Q: The target is the Rut operon repressor from Staphylococcus, possibly just one domain of it.

Target sequence: MENKNSMKRKNEILEASLIAFSKNGYFKTTTAHIATIAGISQPYVFKFFKTKEALFIAALNQAFERIIESFEQIKSNNADIVEDMITAYETISNKYPNEVNIQVIAFSVTEENIQNTVRTGLLKIRDYALKRFENENVNNPENEVTTFLARGILCNISQFINLPSLINRNLNK

Starting minibinder: SLEELRRELNELYSQSEDVDDRREELRARYEEGPGNLTLAEIAFIATEELFEEDEDFTAEEIRERVEELLGSAPEESVEKVAAVVAEAINP

A model of the two together, with the target as the first chain:
Amino acid sequence: MENKNSMKRKNEILEASLIAFSKNGYFKTTTAHIATIAGISQPYVFKFFKTKEALFIAALNQAFERIIESFEQIKSNNADIVEDMITAYETISNKYPNEVNIQVIAFSVTEENIQNTVRTGLLKIRDYALKRFENENVNNPENEVTTFLARGILCNISQFINLPSLINRNLNK
Amino acid sequence: SLEELRRELNELYSQSEDVDDRREELRARYEEGPGNLTLAEIAFIATEELFEEDEDFTAEEIRERVEELLGSAPEESVEKVAAVVAEAINP
Repeated sequence: MENKNSMKRKNEILEASLIAFSKNGYFKTTTAHIATIAGISQPYVFKFFKTKEALFIAALNQAFERIIESFEQIKSNNADIVEDMITAYETISNKYPNEVNIQVIAFSVTEENIQNTVRTGLLKIRDYALKRFENENVNNPENEVTTFLARGILCNISQFINLPSLINRNLNK
Repeated sequence: SLEELRRELNELYSQSEDVDDRREELRARYEEGPGNLTLAEIAFIATEELFEEDEDFTAEEIRERVEELLGSAPEESVEKVAAVVAEAINP
């Protein structure tokens, strides 16, 4: 039976991996470095994640889940759901910069399982946004979802390369 | 030395693309003749097999598992491998 300390360690490994991958990218990051950040032995990382690829996929999936969770907290009956979702994403991007960075890094990693994870994660966001825009009577919801996704990806890139002028909203409010 | 064995075990993990594949490879070599494996490779097998069982092991239980793998190896080798394995599974 898995003990409570083991589950706590799994979560610590996952957070450490977000830090390491965000800072060093996929190829330069080692499980030894992740273990050091987590304060555990390197073999213990492999108790939960048999490959670096599996660990990266788990970290990436967590990033996508945090994004969906932030959108789920937006109240219904909103006159401008598109703007609210943009604001929610900006909030989570500021709170979780490692989750933003790992998404950008993942685009460059040609391993098929990582690419499948990116595709699945982006489709989950797309499907959520489309359903939400339809339910709240957004005009031309498929076009608005495409624009929303394009803006979100540009926002991630803007933050990753520290070039805020790419995504100027004039949000000085 | 203990530090050298720890470093060798960690290097073996660093070099493994898939830990389960490495375990299967090492186990197959072990069945052909355990003398073909280094102490670090034996430590790797022990560590991964104990992880698979997913229990809390005492130092003595870990030592007994290492002793089974090493057979009639010197007491010093058993103690060294057991210490490294205990460290790996109980960080």

Where does this 91-residue binder sit?

A: On a mostly helical patch of the target, comprising Ser41, Gln42, Pro43, Tyr44, Phe46, Lys47, Lys50 and Thr51. All structures and effects described here are a model's predictions, unverified by measurement. Each design mutates the baseline, meaning the best binder so far.

Q: The first design has aspartate in place of Asn10, which grazes target Gln42 and Pro43, and tyrosine in place of Glu87, which grazes target Ser41. Is that favourable for binding?

A: Favourable, by prediction, and it becomes the baseline. Asp10 makes a backbone hydrogen bond with target Gln42, and Tyr87 rests against target Ser41. Either closer contact could contribute.

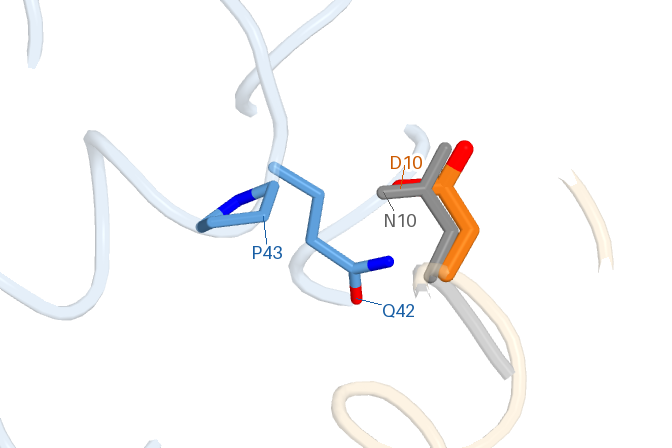
Aspartate in place of Asn10 by target Gln42 and Pro43, with the old side chain gray, the new orange and the target's residues blue. Each close-up shows one of several predicted models, with close polar atoms joined by dashes; some don't hold up in repeat predictions, and the text doesn't count them.

Q: Next come glycine in place of Ser14, glutamine in place of Phe51 and alanine in place of Asn90. Ser14 hydrogen-bonds to target Gln42, Phe51 covers target Pro43, Tyr44 and Lys47, and Asn90 has no lasting partner. Is binding preserved?

A: Preserved and improved in the model, so all three carry forward. Gln51 hydrogen-bonds to the target's Pro43 backbone and leans on its Lys47, while Gly14 and Ala90 skim target Gln42 and Tyr44, respectively. The new bond may offset lost contacts, but no mutation can be credited alone.

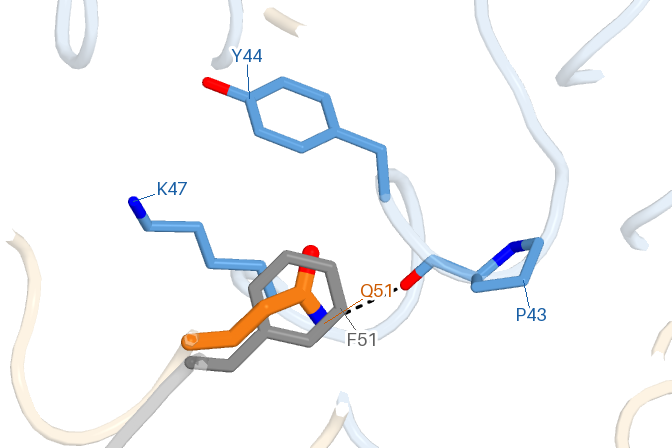
Glutamine in place of Phe51, with target Pro43, Tyr44 and Lys47.

Q: Binder Val19 lies against target Phe46 and Lys50, pairing backbones with the latter. Binder Ala88 meets target Pro43 and makes a backbone hydrogen bond with target Ser41. With isoleucine in place of Val19 and tyrosine in place of Ala88, is the binder less sticky?

A: Yes, it is predicted to be far less sticky, with no reliable placement. Backbone bonds need a close approach, which larger side chains may prevent.

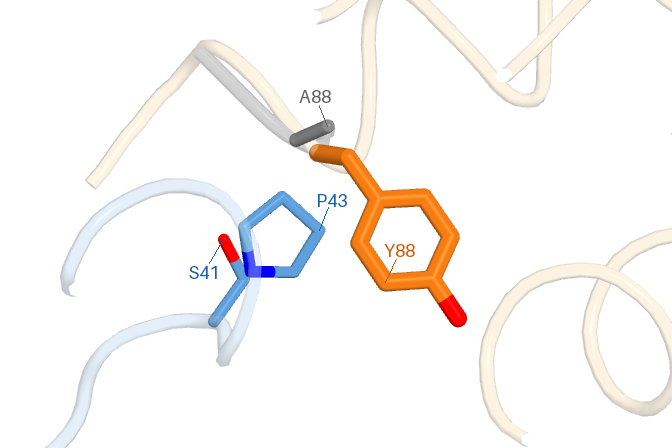
Tyrosine in place of Ala88, with target Ser41 and Pro43.

Q: Take serine in place of Asp10, lysine in place of Tyr13 and tryptophan in place of Val19. Asp10 bonds to target Gln42, Tyr13 spans target Gln42, Pro43 and Phe46, and Val19 shares that phenylalanine. Is this tolerated?

A: No, much of the predicted affinity is lost, and the docking is uncertain. Lysine probably cannot replace the ring's broad surface, though the other mutations may also matter.

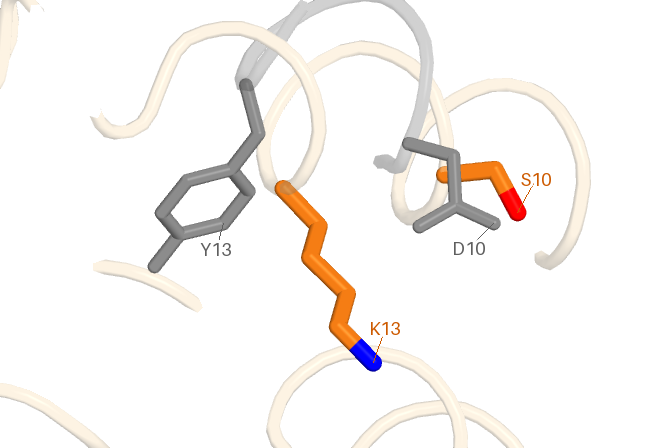
Lysine in place of Tyr13 and serine in place of Asp10, with the old binder overlaid on the new pose.

Q: What about glutamine in place of both Asp18 and Ala88, with valine in place of Pro91? The originals touch target Thr51, Ser41 with Pro43, and Tyr44, respectively. Is this a poorer binder?

A: Yes, far poorer as modelled, with no convincing bound arrangement. Crowding at binder position 88 is again plausible, but unproven.

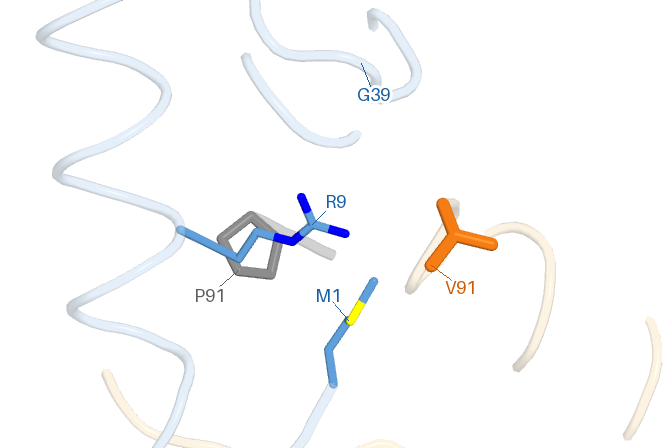
Valine in place of Pro91, overlaid in the new pose, with target Met1, Arg9 and Gly39.

Q: Consider leucine in place of Val19, glutamate in place of Gln51 and tryptophan in place of Pro91, whose target partners include Phe46, Lys47 and Tyr44, respectively. Favourable or unfavourable?

A: Strongly unfavourable, according to the prediction. Glutamate near a lysine sounds attractive, but no dependable complex emerges, so contacts cannot identify the cause.

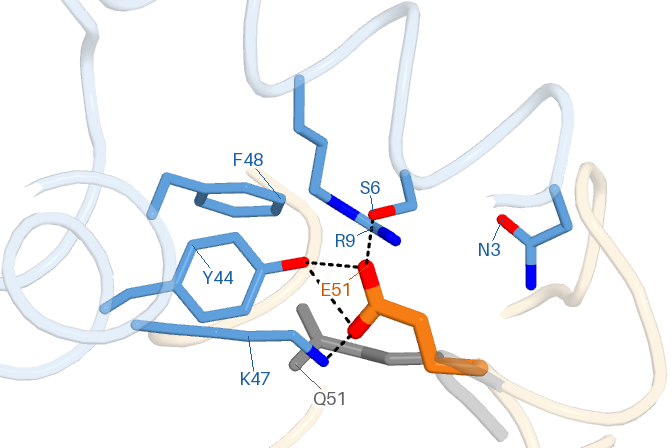
Glutamate in place of Gln51, overlaid in the new pose, with target Arg9, Tyr44, Lys47 and Phe48.

Q: Binder Tyr13, Gln51 and Ala88 all contact target Pro43. Does binding survive isoleucine in place of Tyr13, glutamate in place of Gln51 and threonine in place of Ala88?

A: Predicted binding is greatly reduced, and the binder's position is unresolved. Changing several of the proline's neighbours together may spoil the fit around it.

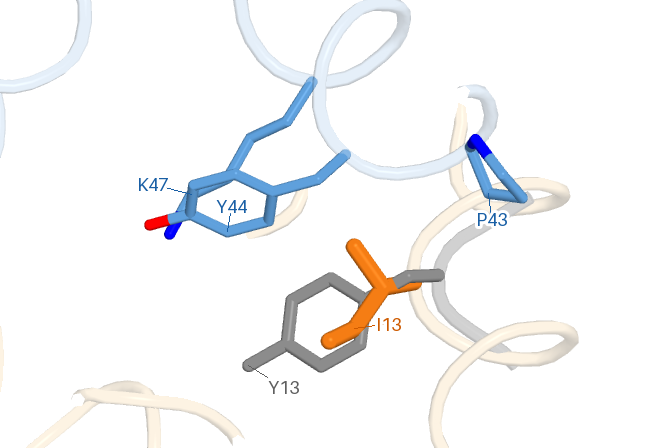
Isoleucine in place of Tyr13, overlaid in the new pose, with target Pro43, Tyr44 and Lys47.

Q: With histidine in place of Asp10 and tryptophan in place of Gln51, which hydrogen-bond to target Gln42 and Pro43 respectively, does stickiness fall?

A: Yes, it is expected to fall sharply. No trustworthy pose appears. Tryptophan may be too large even where phenylalanine fits, but the histidine could equally be responsible.

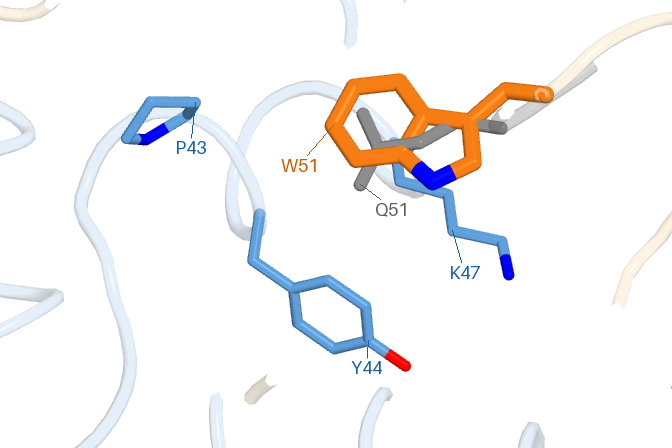
Tryptophan in place of Gln51, with target Pro43, Tyr44 and Lys47.

Q: Binder Asp20 forms a salt bridge with target Lys50, and binder Pro91 rests on target Tyr44. Are phenylalanine in place of Asp20 and glutamate in place of Pro91 tolerated?

A: No, computed affinity drops steeply. Glu91 still reaches target Tyr44, but Phe20 makes no stable contact. The lost charge pairing is the likelier explanation.

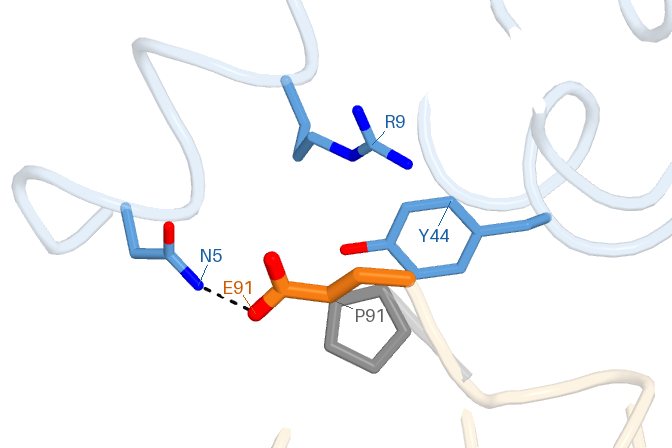
Glutamate in place of Pro91, with target Asn5, Arg9 and Tyr44.

Q: Binder Glu48 also salt-bridges to target Lys50, while binder Ala90 brushes target Tyr44. Do tyrosine in place of Glu48 and valine in place of Ala90 make a poorer binder?

A: Yes, a far poorer one in the model. Tyr48 only grazes the lysine, and Val90 has no regular partner. Binder Glu52 takes over the salt bridge, however, so the contacts do not fully explain the drop.

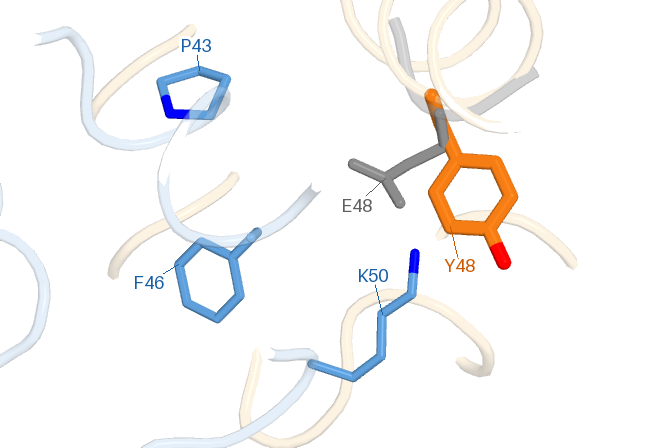
Tyrosine in place of Glu48, with target Pro43, Phe46 and Lys50.

Q: Now glutamate in place of Tyr13, the ring over target Pro43 and Phe46, and tyrosine in place of Asp20, a partner of target Lys50. Is that favourable?

A: It is predicted to be very unfavourable, with no settled docking. Putting charge against a nonpolar surface while removing it beside a lysine probably mismatches both spots.

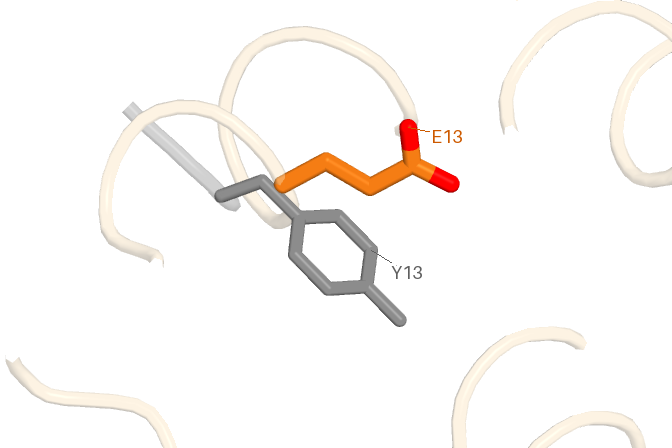
Glutamate in place of Tyr13, with the old binder overlaid on the new pose.

Q: Is binding preserved with asparagine in place of Asp18, which touches target Thr51, and phenylalanine in place of Gln51, which engages target Pro43 and Lys47?

A: Yes, essentially preserved by prediction, and the baseline stays. Asn18 keeps the threonine contact, suggesting that charge is dispensable there. Phe51 covers target Pro43, Tyr44 and Lys47, perhaps compensating for the lost hydrogen bond.

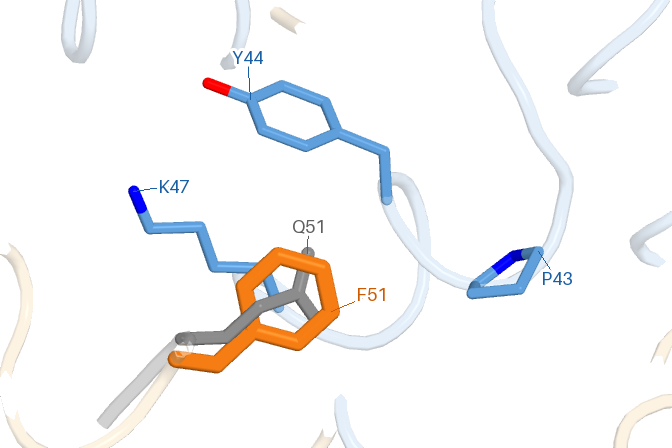
Phenylalanine in place of Gln51, with target Pro43, Tyr44 and Lys47.

Q: Suppose phenylalanine in place of Gln51 comes instead with glutamate in place of Tyr87, which lies on target Ser41. Is the binder less sticky?

A: Yes, less sticky as computed. Phe51 packs as before and binder Asp10 gains a hydrogen bond to target Gln42, but Glu87 scarcely reaches the serine. Since the previous design accommodates Phe51, losing the tyrosine is the more probable cause.

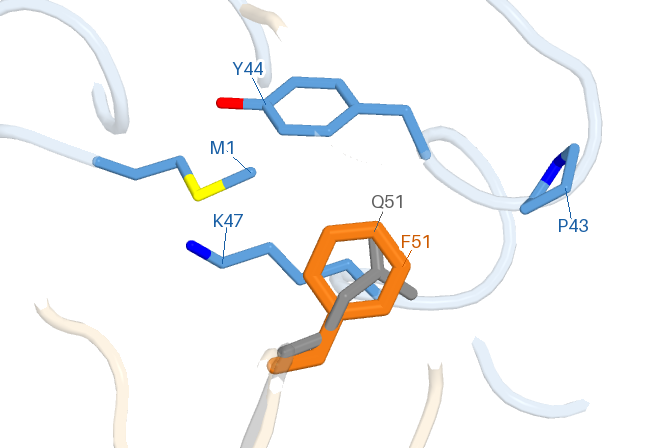
Phenylalanine in place of Gln51, with target Met1, Pro43, Tyr44 and Lys47.

Q: Binder Asp10 and Val19 make backbone hydrogen bonds with target Gln42 and Lys50, respectively. Are alanine in place of Asp10 and leucine in place of Val19 tolerated?

A: No, modelled affinity falls heavily and placement is doubtful. Every design that enlarges Val19 fares similarly, suggesting a tight space, although none changes it alone.

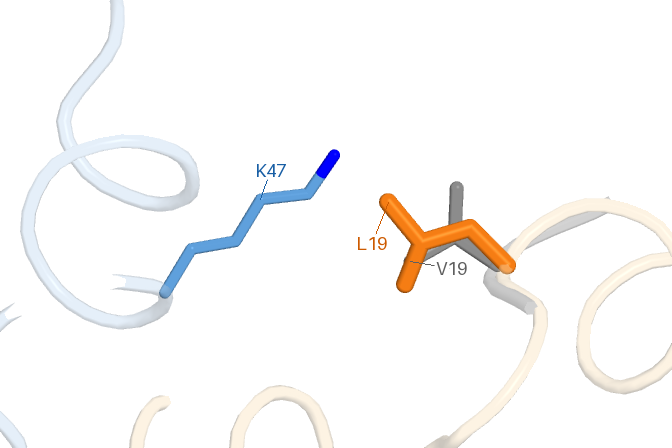
Leucine in place of Val19, overlaid in the new pose, with target Lys47.

Q: Take methionine in place of Leu9, tryptophan in place of Tyr13 and glutamate in place of Asp20. Leu9 skims target Pro43, Tyr13 covers it, and Asp20 pairs with target Lys50. Is this poorer than the baseline?

A: Yes, predicted binding is far poorer, without a credible pose. Each mutation keeps its chemical class, so size and shape probably matter too.

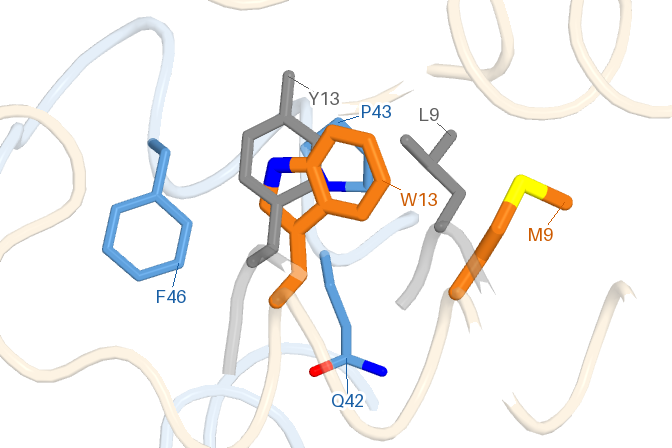
Tryptophan in place of Tyr13 and methionine in place of Leu9, with target Gln42, Pro43 and Phe46.

Q: What about valine in place of Ser16, a loop residue with no consistent target contact, and phenylalanine in place of Gln51, beside target Pro43 and Lys47? Favourable or unfavourable?

A: Favourable in the model, and both carry forward. Val16 brushes target Phe46, and Phe51 covers target Pro43, Tyr44 and Lys47. Binder Gly14 gains a backbone hydrogen bond with target Gln42, while binder Glu48 loses its salt bridge. The other designs restoring Phe51 show no gain, so valine may help seat the loop, though it is never tested alone.

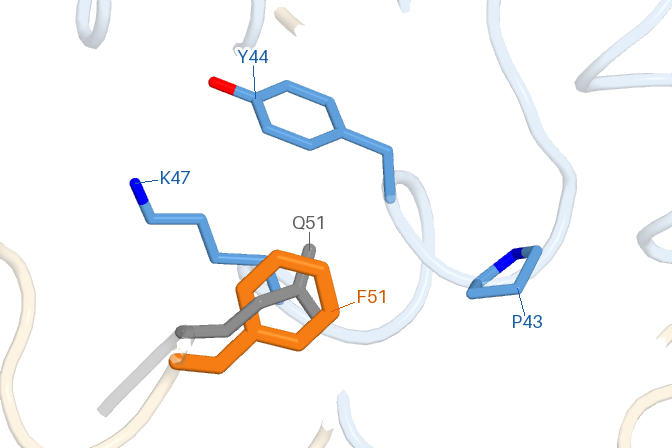
Phenylalanine in place of Gln51, with target Pro43, Tyr44 and Lys47.

Q: Which design is best overall?

A: That last one, with a confidently modelled interface and far better predicted binding than the start. It carries Asp10, Gly14, Val16, Tyr87 and Ala90, with the original Phe51 restored.

Final sequence: SLEELRRELDELYGQVEDVDDRREELRARYEEGPGNLTLAEIAFIATEELFEEDEDFTAEEIRERVEELLGSAPEESVEKVAAVVAYAIAP

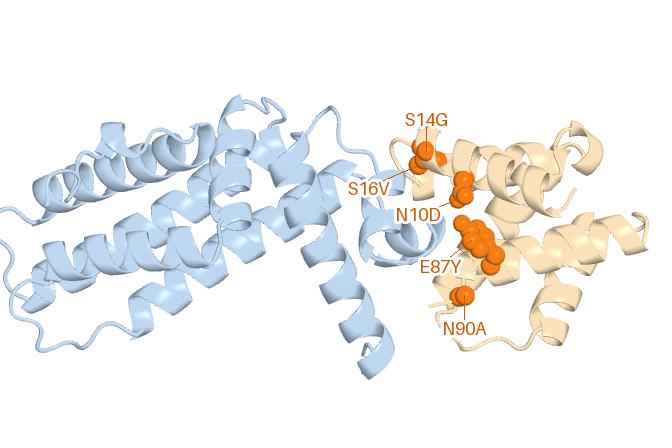
The final complex, with the target pale blue, the binder pale orange and side chains that differ from the start as orange spheres.

Q: What does this target want from a binder?

A: The predictions favour aromatic rings around target Pro43, with binder Tyr13 extending to target Phe46 and binder Phe51 to target Tyr44, although glutamine also serves at 51. They favour compact residues near backbone hydrogen bonds, namely binder Asp10, Gly14, Val19 and Ala88. Binder Asp20 and Asp54 supply negative charges for target Lys50 and Lys47, while binder Tyr87 and Pro91 rest on target Ser41 and Tyr44.

They disfavour designs that enlarge binder positions 19 or 88, replace Tyr13 or Asp20, or put glutamate or tryptophan at 51. Because the mutations come in groups, each of these preferences remains an inference.